Researcher: The target is a YbaB/EbfC DNA-binding family protein from Actinomycetes: MIGPFFSINESNIGHAAMRAASRPIPQDAPAEMKLGLRTDDSGHEEAYIEVSTPQGFSRGIRIGKPRVVEILEIQDDEDCRTACQRYIDDLAQQARQAVLDAQAHSEHFGDSNLDAGDEPYVAGPAD

The starting design is a 63-residue minibinder: PLESLFKRAAKAILSAIFHVLRQAVRERNKKKNPDAPRYIKRYKRVQRFFQDIIAELLEEEAQ

Structure prediction before any mutation:
Amino acid sequence: MIGPFFSINESNIGHAAMRAASRPIPQDAPAEMKLGLRTDDSGHEEAYIEVSTPQGFSRGIRIGKPRVVEILEIQDDEDCRTACQRYIDDLAQQARQAVLDAQAHSEHFGDSNLDAGDEPYVAGPAD
Amino acid sequence: PLESLFKRAAKAILSAIFHVLRQAVRERNKKKNPDAPRYIKRYKRVQRFFQDIIAELLEEEAQ
């Protein structure tokens, strides 16, 4: 019998996603990326990748539970691996775009205007 | 400083995925309790695929 979850070794995880996020991006943008967590009214944590700059620009990339559940239920190994690949590619693209957006906002004196169509990240359960 | 930021982005992505994956497995196990080994096997498979995919991306970038 195995416990309900295994510990994640963070040192093994970071490098691949970092490289995907770094693909042809100007290297001068002072942006930070970190895990953002929020607890909904049901007590479930929602996970985001937060992109932020010292000027106050902030954007969140939500890790969708329905997409992760869909992947978990795929029975065929090849189809499951393909779905994982597609999701990583999608997240890497969104992370890359968030860094580019952060750089563009820094060049325009750090306006806090969020992109239309992106899901804004907000701290707290109200959203 | 930029290399450090990109390393944290990779860490954030995997941490977020595994956090959500862990929640989903807990909910499945709670509902179907008697078949926990099957869901643990599915969970390990998905973890392995995400880890392998990201490791391959890092190897491509290192070349």

Where do they meet?

Modeller: All structures and binding effects here are computed, not measured. The binder's first helix crosses target strand residues M33, I49 and I63, and its second lies along the target's helical I71, L72, C84 and I88. Salt bridges border this largely hydrophobic surface.

Researcher: Binder S15 grazes target L35. Is S15→H a gain-of-affinity mutation?

Modeller: No, predicted affinity is essentially unchanged. The histidine finds no lasting partner, and the binder shifts, trading contacts elsewhere. The starting design remains the parent sequence, on which the next candidate is built.

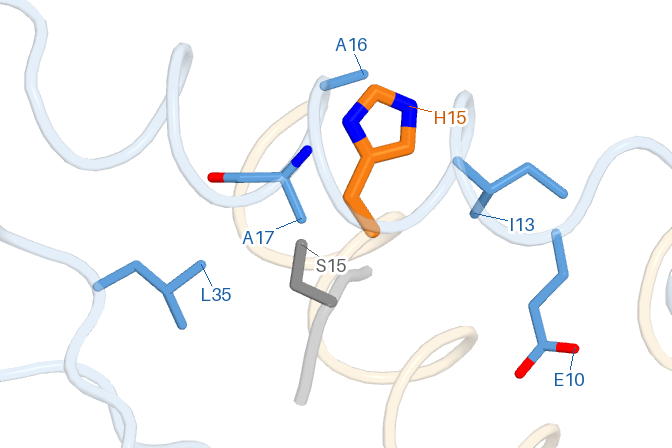
S15→H near target L35, with the old side chain gray, the new one orange and target residues blue. Here and below, any dashes link polar atoms that lie close in one sampled model; some don't hold up in repeat predictions, and the text doesn't count them.

Researcher: Binder L2 brushes target Q27, and binder R8 brushes target E32 and M33. Does a candidate with L2→Q and R8→Q lose affinity?

Modeller: No, it is predicted to gain affinity, and becomes the parent sequence. Q2 has no stable contact, while Q8 hydrogen-bonds to the backbone of target M33. That bond may help, but the two mutations can't be credited separately.

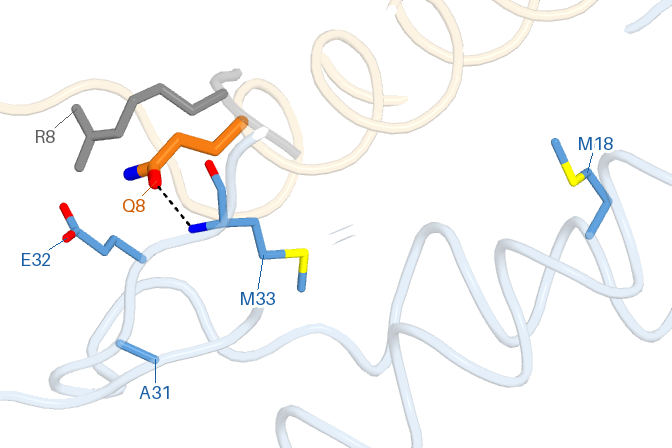
R8→Q beside target A31, E32 and M33.

Researcher: Binder L21 rests against target V68 and L72. With L21→R, is binding tightened or loosened?

Modeller: Greatly loosened, by the look of the prediction. Arginine keeps no regular contact, and binder I13, I17 and V20 lose contacts as the pose moves. This hydrophobic patch probably offers nothing to compensate a charge.

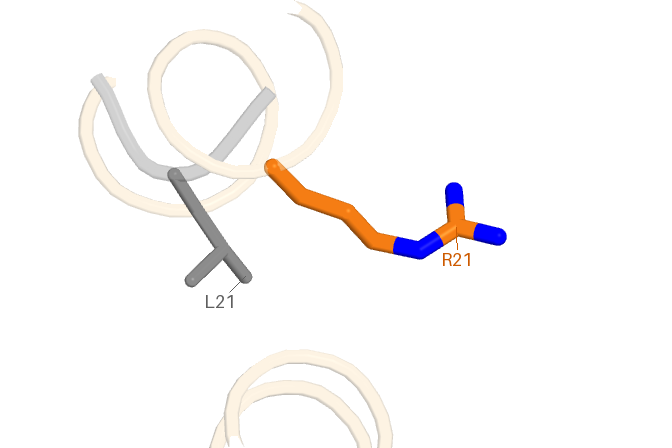
L21→R, with no target residue close enough to draw.

Researcher: Binder H19 touches target L37 and A47 and hydrogen-bonds to E45. Binder R42 meets target L72 and forms a salt bridge with E73. Do H19→Y and R42→H together enhance affinity?

Modeller: No, computed affinity is comparable, so neither is kept. Tyrosine retains target L37 and the E45 bond, while histidine bonds to the backbone of target L72, perhaps offsetting the lost bridge.

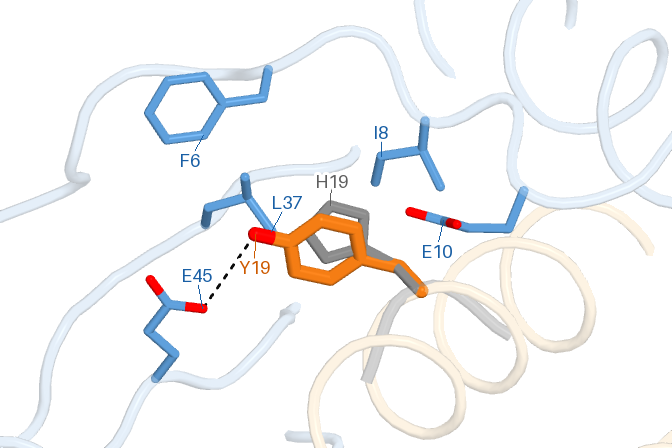
H19→Y near target L37 and E45.

Researcher: Would H19→I alone, at that same spot by target L37, A47 and E45, tighten or loosen the grip?

Modeller: Neither, the prediction suggests, and H19 stays. Isoleucine still contacts target L37 but cannot hydrogen-bond to E45, so that bond seems dispensable.

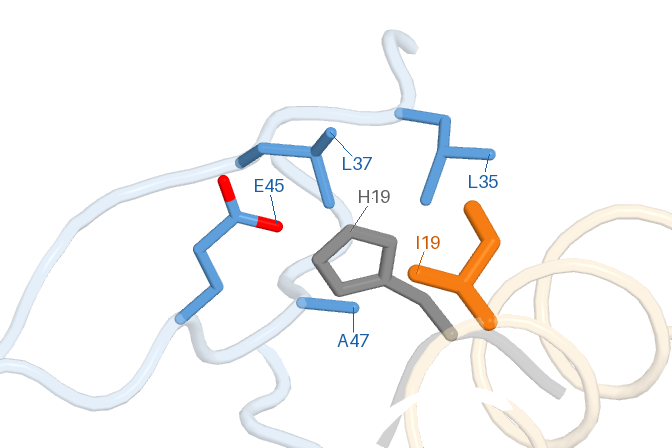
H19→I among target L35, L37, E45 and A47.

Researcher: Binder Q8 has its backbone bond to target M33, and binder F50 sits against target C84, Y87 and I88. Claim: Q8→L with F50→V makes a better binder. Agree or disagree?

Modeller: Disagree; it is modelled as about equal and isn't adopted. Leucine finds target I25, while valine keeps C84 and I88 but not Y87. A smaller hydrophobe at 50 looks tolerable, though the mutations could be offsetting each other.

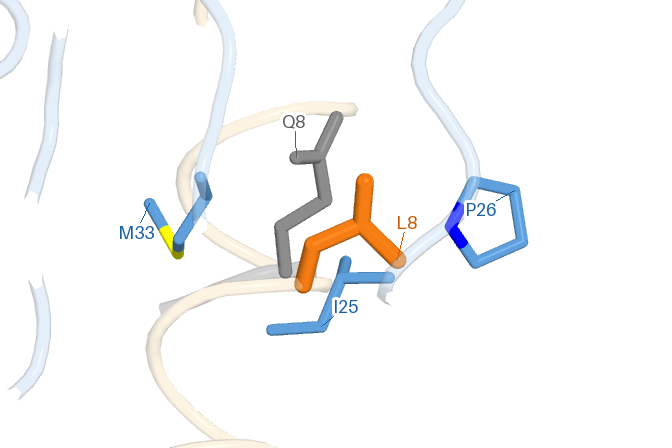
Q8→L near target I25, P26 and M33.

Researcher: Binder L5 nestles among target I25, A29, A31, E32, M33 and V99. Is L5→E, combined with F50→D at the target's C84, Y87 and I88 patch, a gain in affinity?

Modeller: No, predicted affinity falls sharply, and the binder can't be placed reliably. Both mutations put carboxylates at mostly nonpolar sites, where shedding water is costly. Either or both could be responsible.

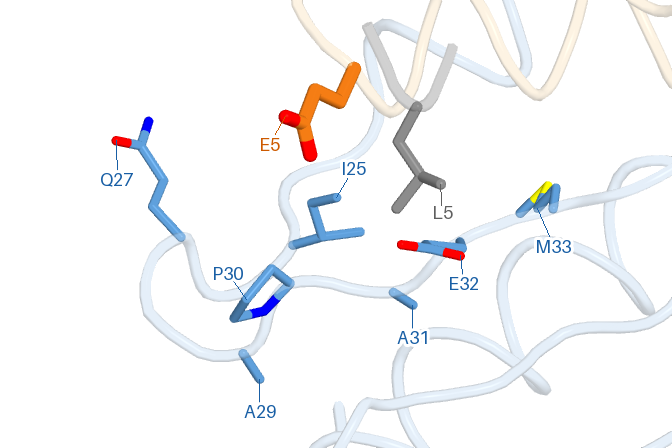
L5→E near target I25, A31, E32 and M33.

Researcher: Binder I17 contacts target I63, Y87 and L91, and binder L21 covers target V68 and L72. Does I17→K with L21→I lose affinity?

Modeller: Yes, a great deal in the prediction. Neither new residue holds a contact, and binder V25 and I54 lose target L72 and I88. Lysine in a hydrophobic site is the natural suspect, but isoleucine's different branching may also matter.

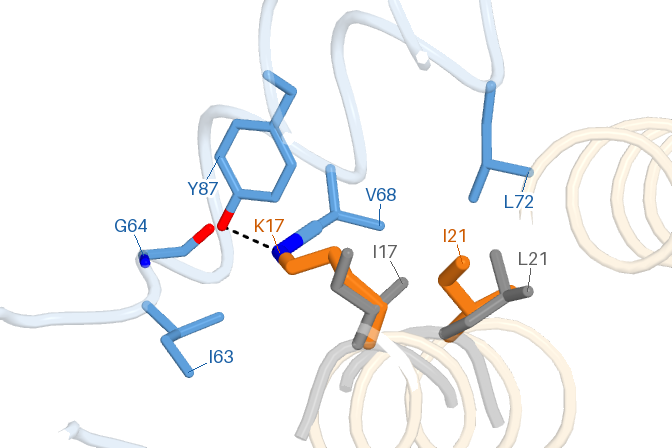
I17→K and L21→I near target I63, V68, L72 and Y87.

Researcher: Binder V46 leans on target I71 and L72. Does V46→T tighten or loosen binding?

Modeller: Seemingly neither, as computed, so valine stays. Threonine meets target C80 instead, and binder F50 picks up I71. Threonine's valine-like shape may make the adjustment easy.

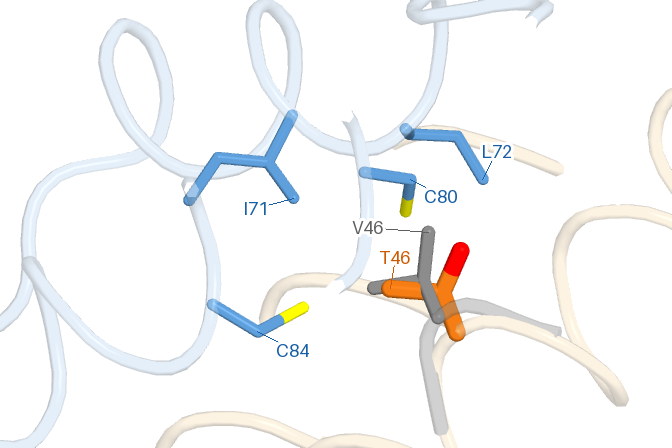
V46→T among target I71, L72, C80 and C84.

Researcher: Binder F6 skims target I25 and Q27, and binder A12 touches target K34 and I49. Does F6→M with A12→G enhance affinity over the parent sequence?

Modeller: No, predicted affinity is diminished. Methionine only grazes target A92, and glycine scarcely reaches I49. Glycine removes a packing methyl and tends to destabilize helices, which may contribute, though its effect isn't isolated.

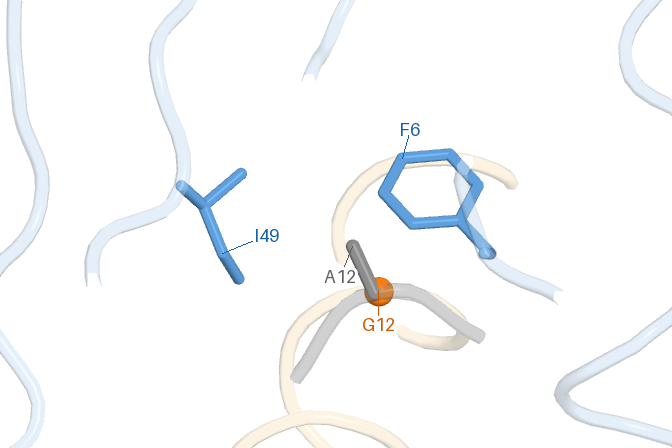
A12→G near target F6 and I49.

Researcher: Binder V20 lies against target I63, K65 and V68. Would V20→M tighten or loosen the grip?

Modeller: Tighten it, according to the prediction, and this becomes the parent sequence. Methionine keeps those partners and adds target E46, A47 and G64, so its long, flexible side chain probably fills space valine left empty. The pose also shifts: binder F6 gains target A95 and binder E61 pairs with target R96, while binder I17 loses target L91.

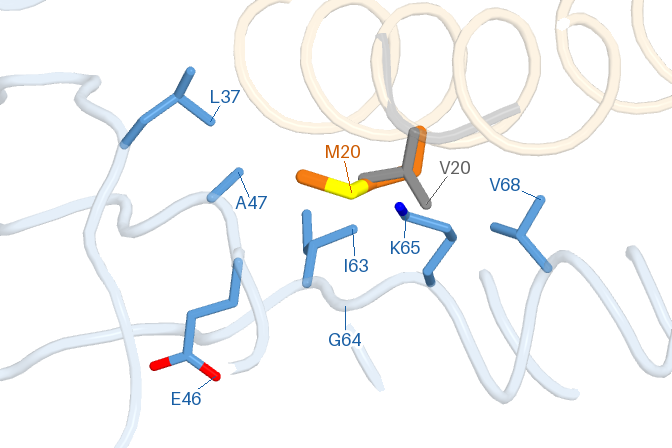
V20→M among target E46, A47, I63, G64, K65 and V68.

Researcher: Binder R42 now hydrogen-bonds to the backbone of target L72. Claim: R42→E makes a better binder. Agree or disagree?

Modeller: Disagree; predicted binding is about equal, and R42 stays. Glutamate hardly touches target L72, and binder Y39 loses target E73. Tolerance of a charge reversal suggests position 42 contributes little.

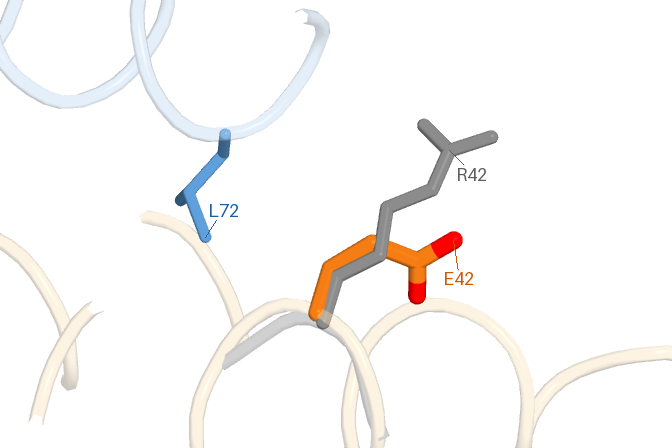
R42→E beside target L72.

Researcher: Binder F6 now lies on target A92, A95 and R96, and binder Q23 brushes target K65. Is F6→I with Q23→R a gain in affinity?

Modeller: No, computed affinity drops steeply. Arginine forms a salt bridge with target E45, but isoleucine keeps only R96, and binder M20 loses target G64 and V68. The new bridge may not repay the lost packing, though blame can't be divided between the mutations.

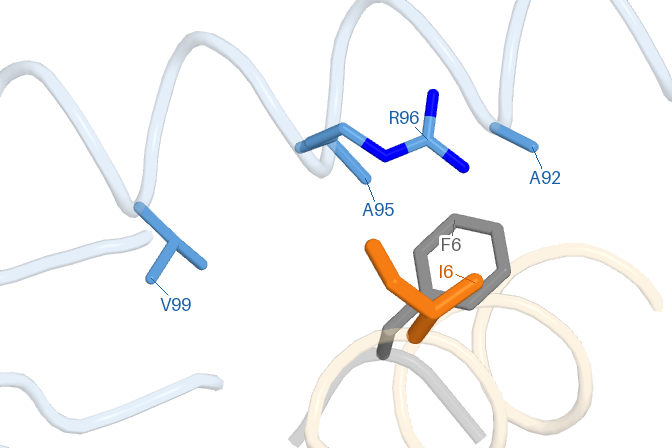
F6→I near target A92, A95, R96 and V99.

Researcher: Binder L5 contacts target I25, M33 and V99, and binder A12 contacts target I49. Does L5→Q with A12→L lose affinity?

Modeller: No, predicted affinity is preserved, without a gain that would replace the parent sequence. Glutamine touches target P30, M33 and V99 and bonds to the A31 backbone, while leucine spans target M33 and I49. Position 5 apparently accepts a neutral polar group, at least in this pairing.

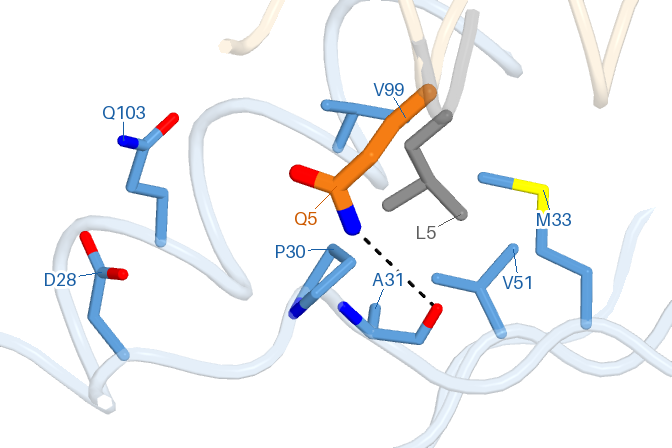
L5→Q near target P30, A31, M33 and V99.

Researcher: Binder A16 sits against target I63. With A16→V, is binding tightened or loosened?

Modeller: Loosened, as modelled. Valine adds target L35 and A47, but the binder shifts and its H19 loses target L37. The extra bulk may wedge the helix out of position.

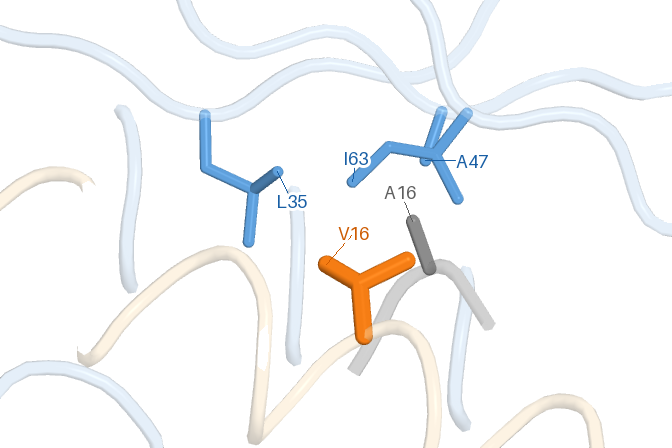
A16→V among target L35, A47 and I63.

Researcher: Binder V25 only grazes target L72. Does V25→F show enhanced affinity?

Modeller: Yes, enhanced in the prediction, and it becomes the parent sequence. Phenylalanine also just grazes target L72, while binder Q23 gains a hydrogen bond to target E45. The contacts at 25 don't explain the improvement.

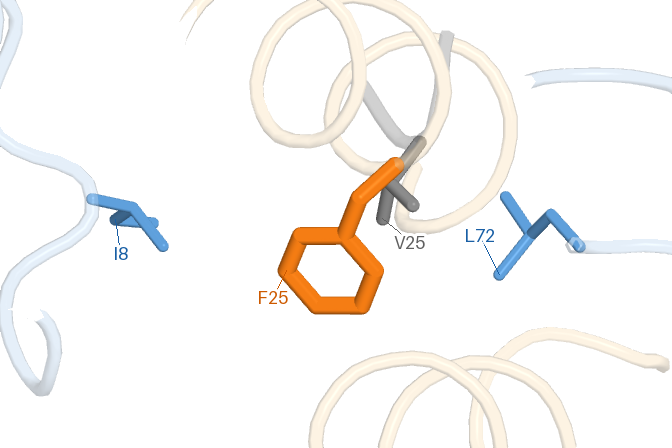
V25→F near target I8 and L72.

Researcher: Back at binder A16, against target I63, would A16→M tighten or loosen the grip?

Modeller: Loosen it, the prediction says. Methionine reaches target L35 and A47 but gives up I63. Since branched valine and flexible methionine both fare worse, this spot probably suits a small residue.

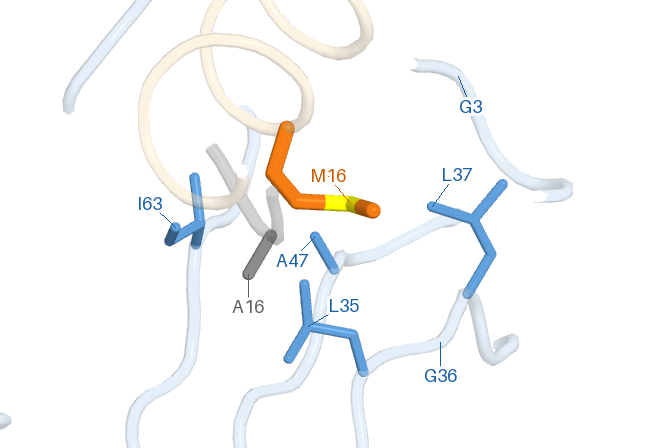
A16→M among target L35, L37, A47 and I63.

Researcher: Which design comes out best overall?

Modeller: The one carrying L2→Q, R8→Q, V20→M and V25→F, predicted to bind far better than the start, with a confidently modelled interface: PQESLFKQAAKAILSAIFHMLRQAFRERNKKKNPDAPRYIKRYKRVQRFFQDIIAELLEEEAQ

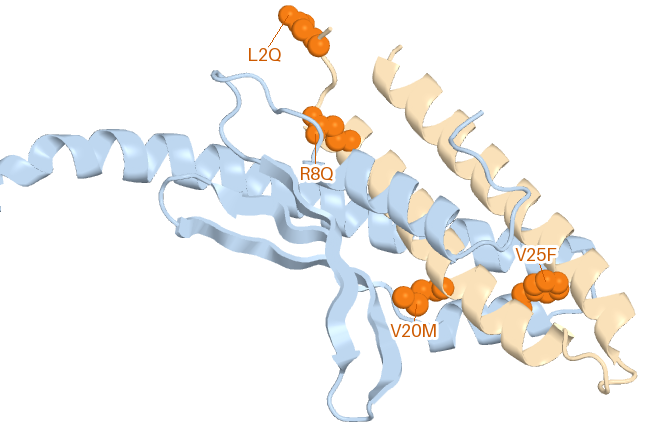
The final complex, with the target pale blue, the binder pale orange and the changed side chains as orange spheres.

Researcher: What does this target want from a binder?

Modeller: The predictions favor a well-fitted hydrophobic face. On the first helix, that means I13 and I17 against target L91, small alanine at 16 against target I63, long methionine at 20 spanning target A47 to V68, and leucine at 21 on target V68 and L72. Phenylalanine is favored at 25, for unclear reasons. Binder F6, on target A92 and A95, looks worth keeping, though it only changes in paired mutations.

On the second helix, nonpolar F49, F50, I53 and I54 cover the target's C80 to I88 stretch. Binder R28 and R45 pair with target E73 and D77, but their importance is untested. Binder positions 15, 19, 42 and 46 tolerate the substitutions tried.

The predictions argue against extra bulk at 16 and arginine at 21. On the less certain evidence of paired mutations, they also disfavor glycine at 12 and charges at 5, 17 or 50.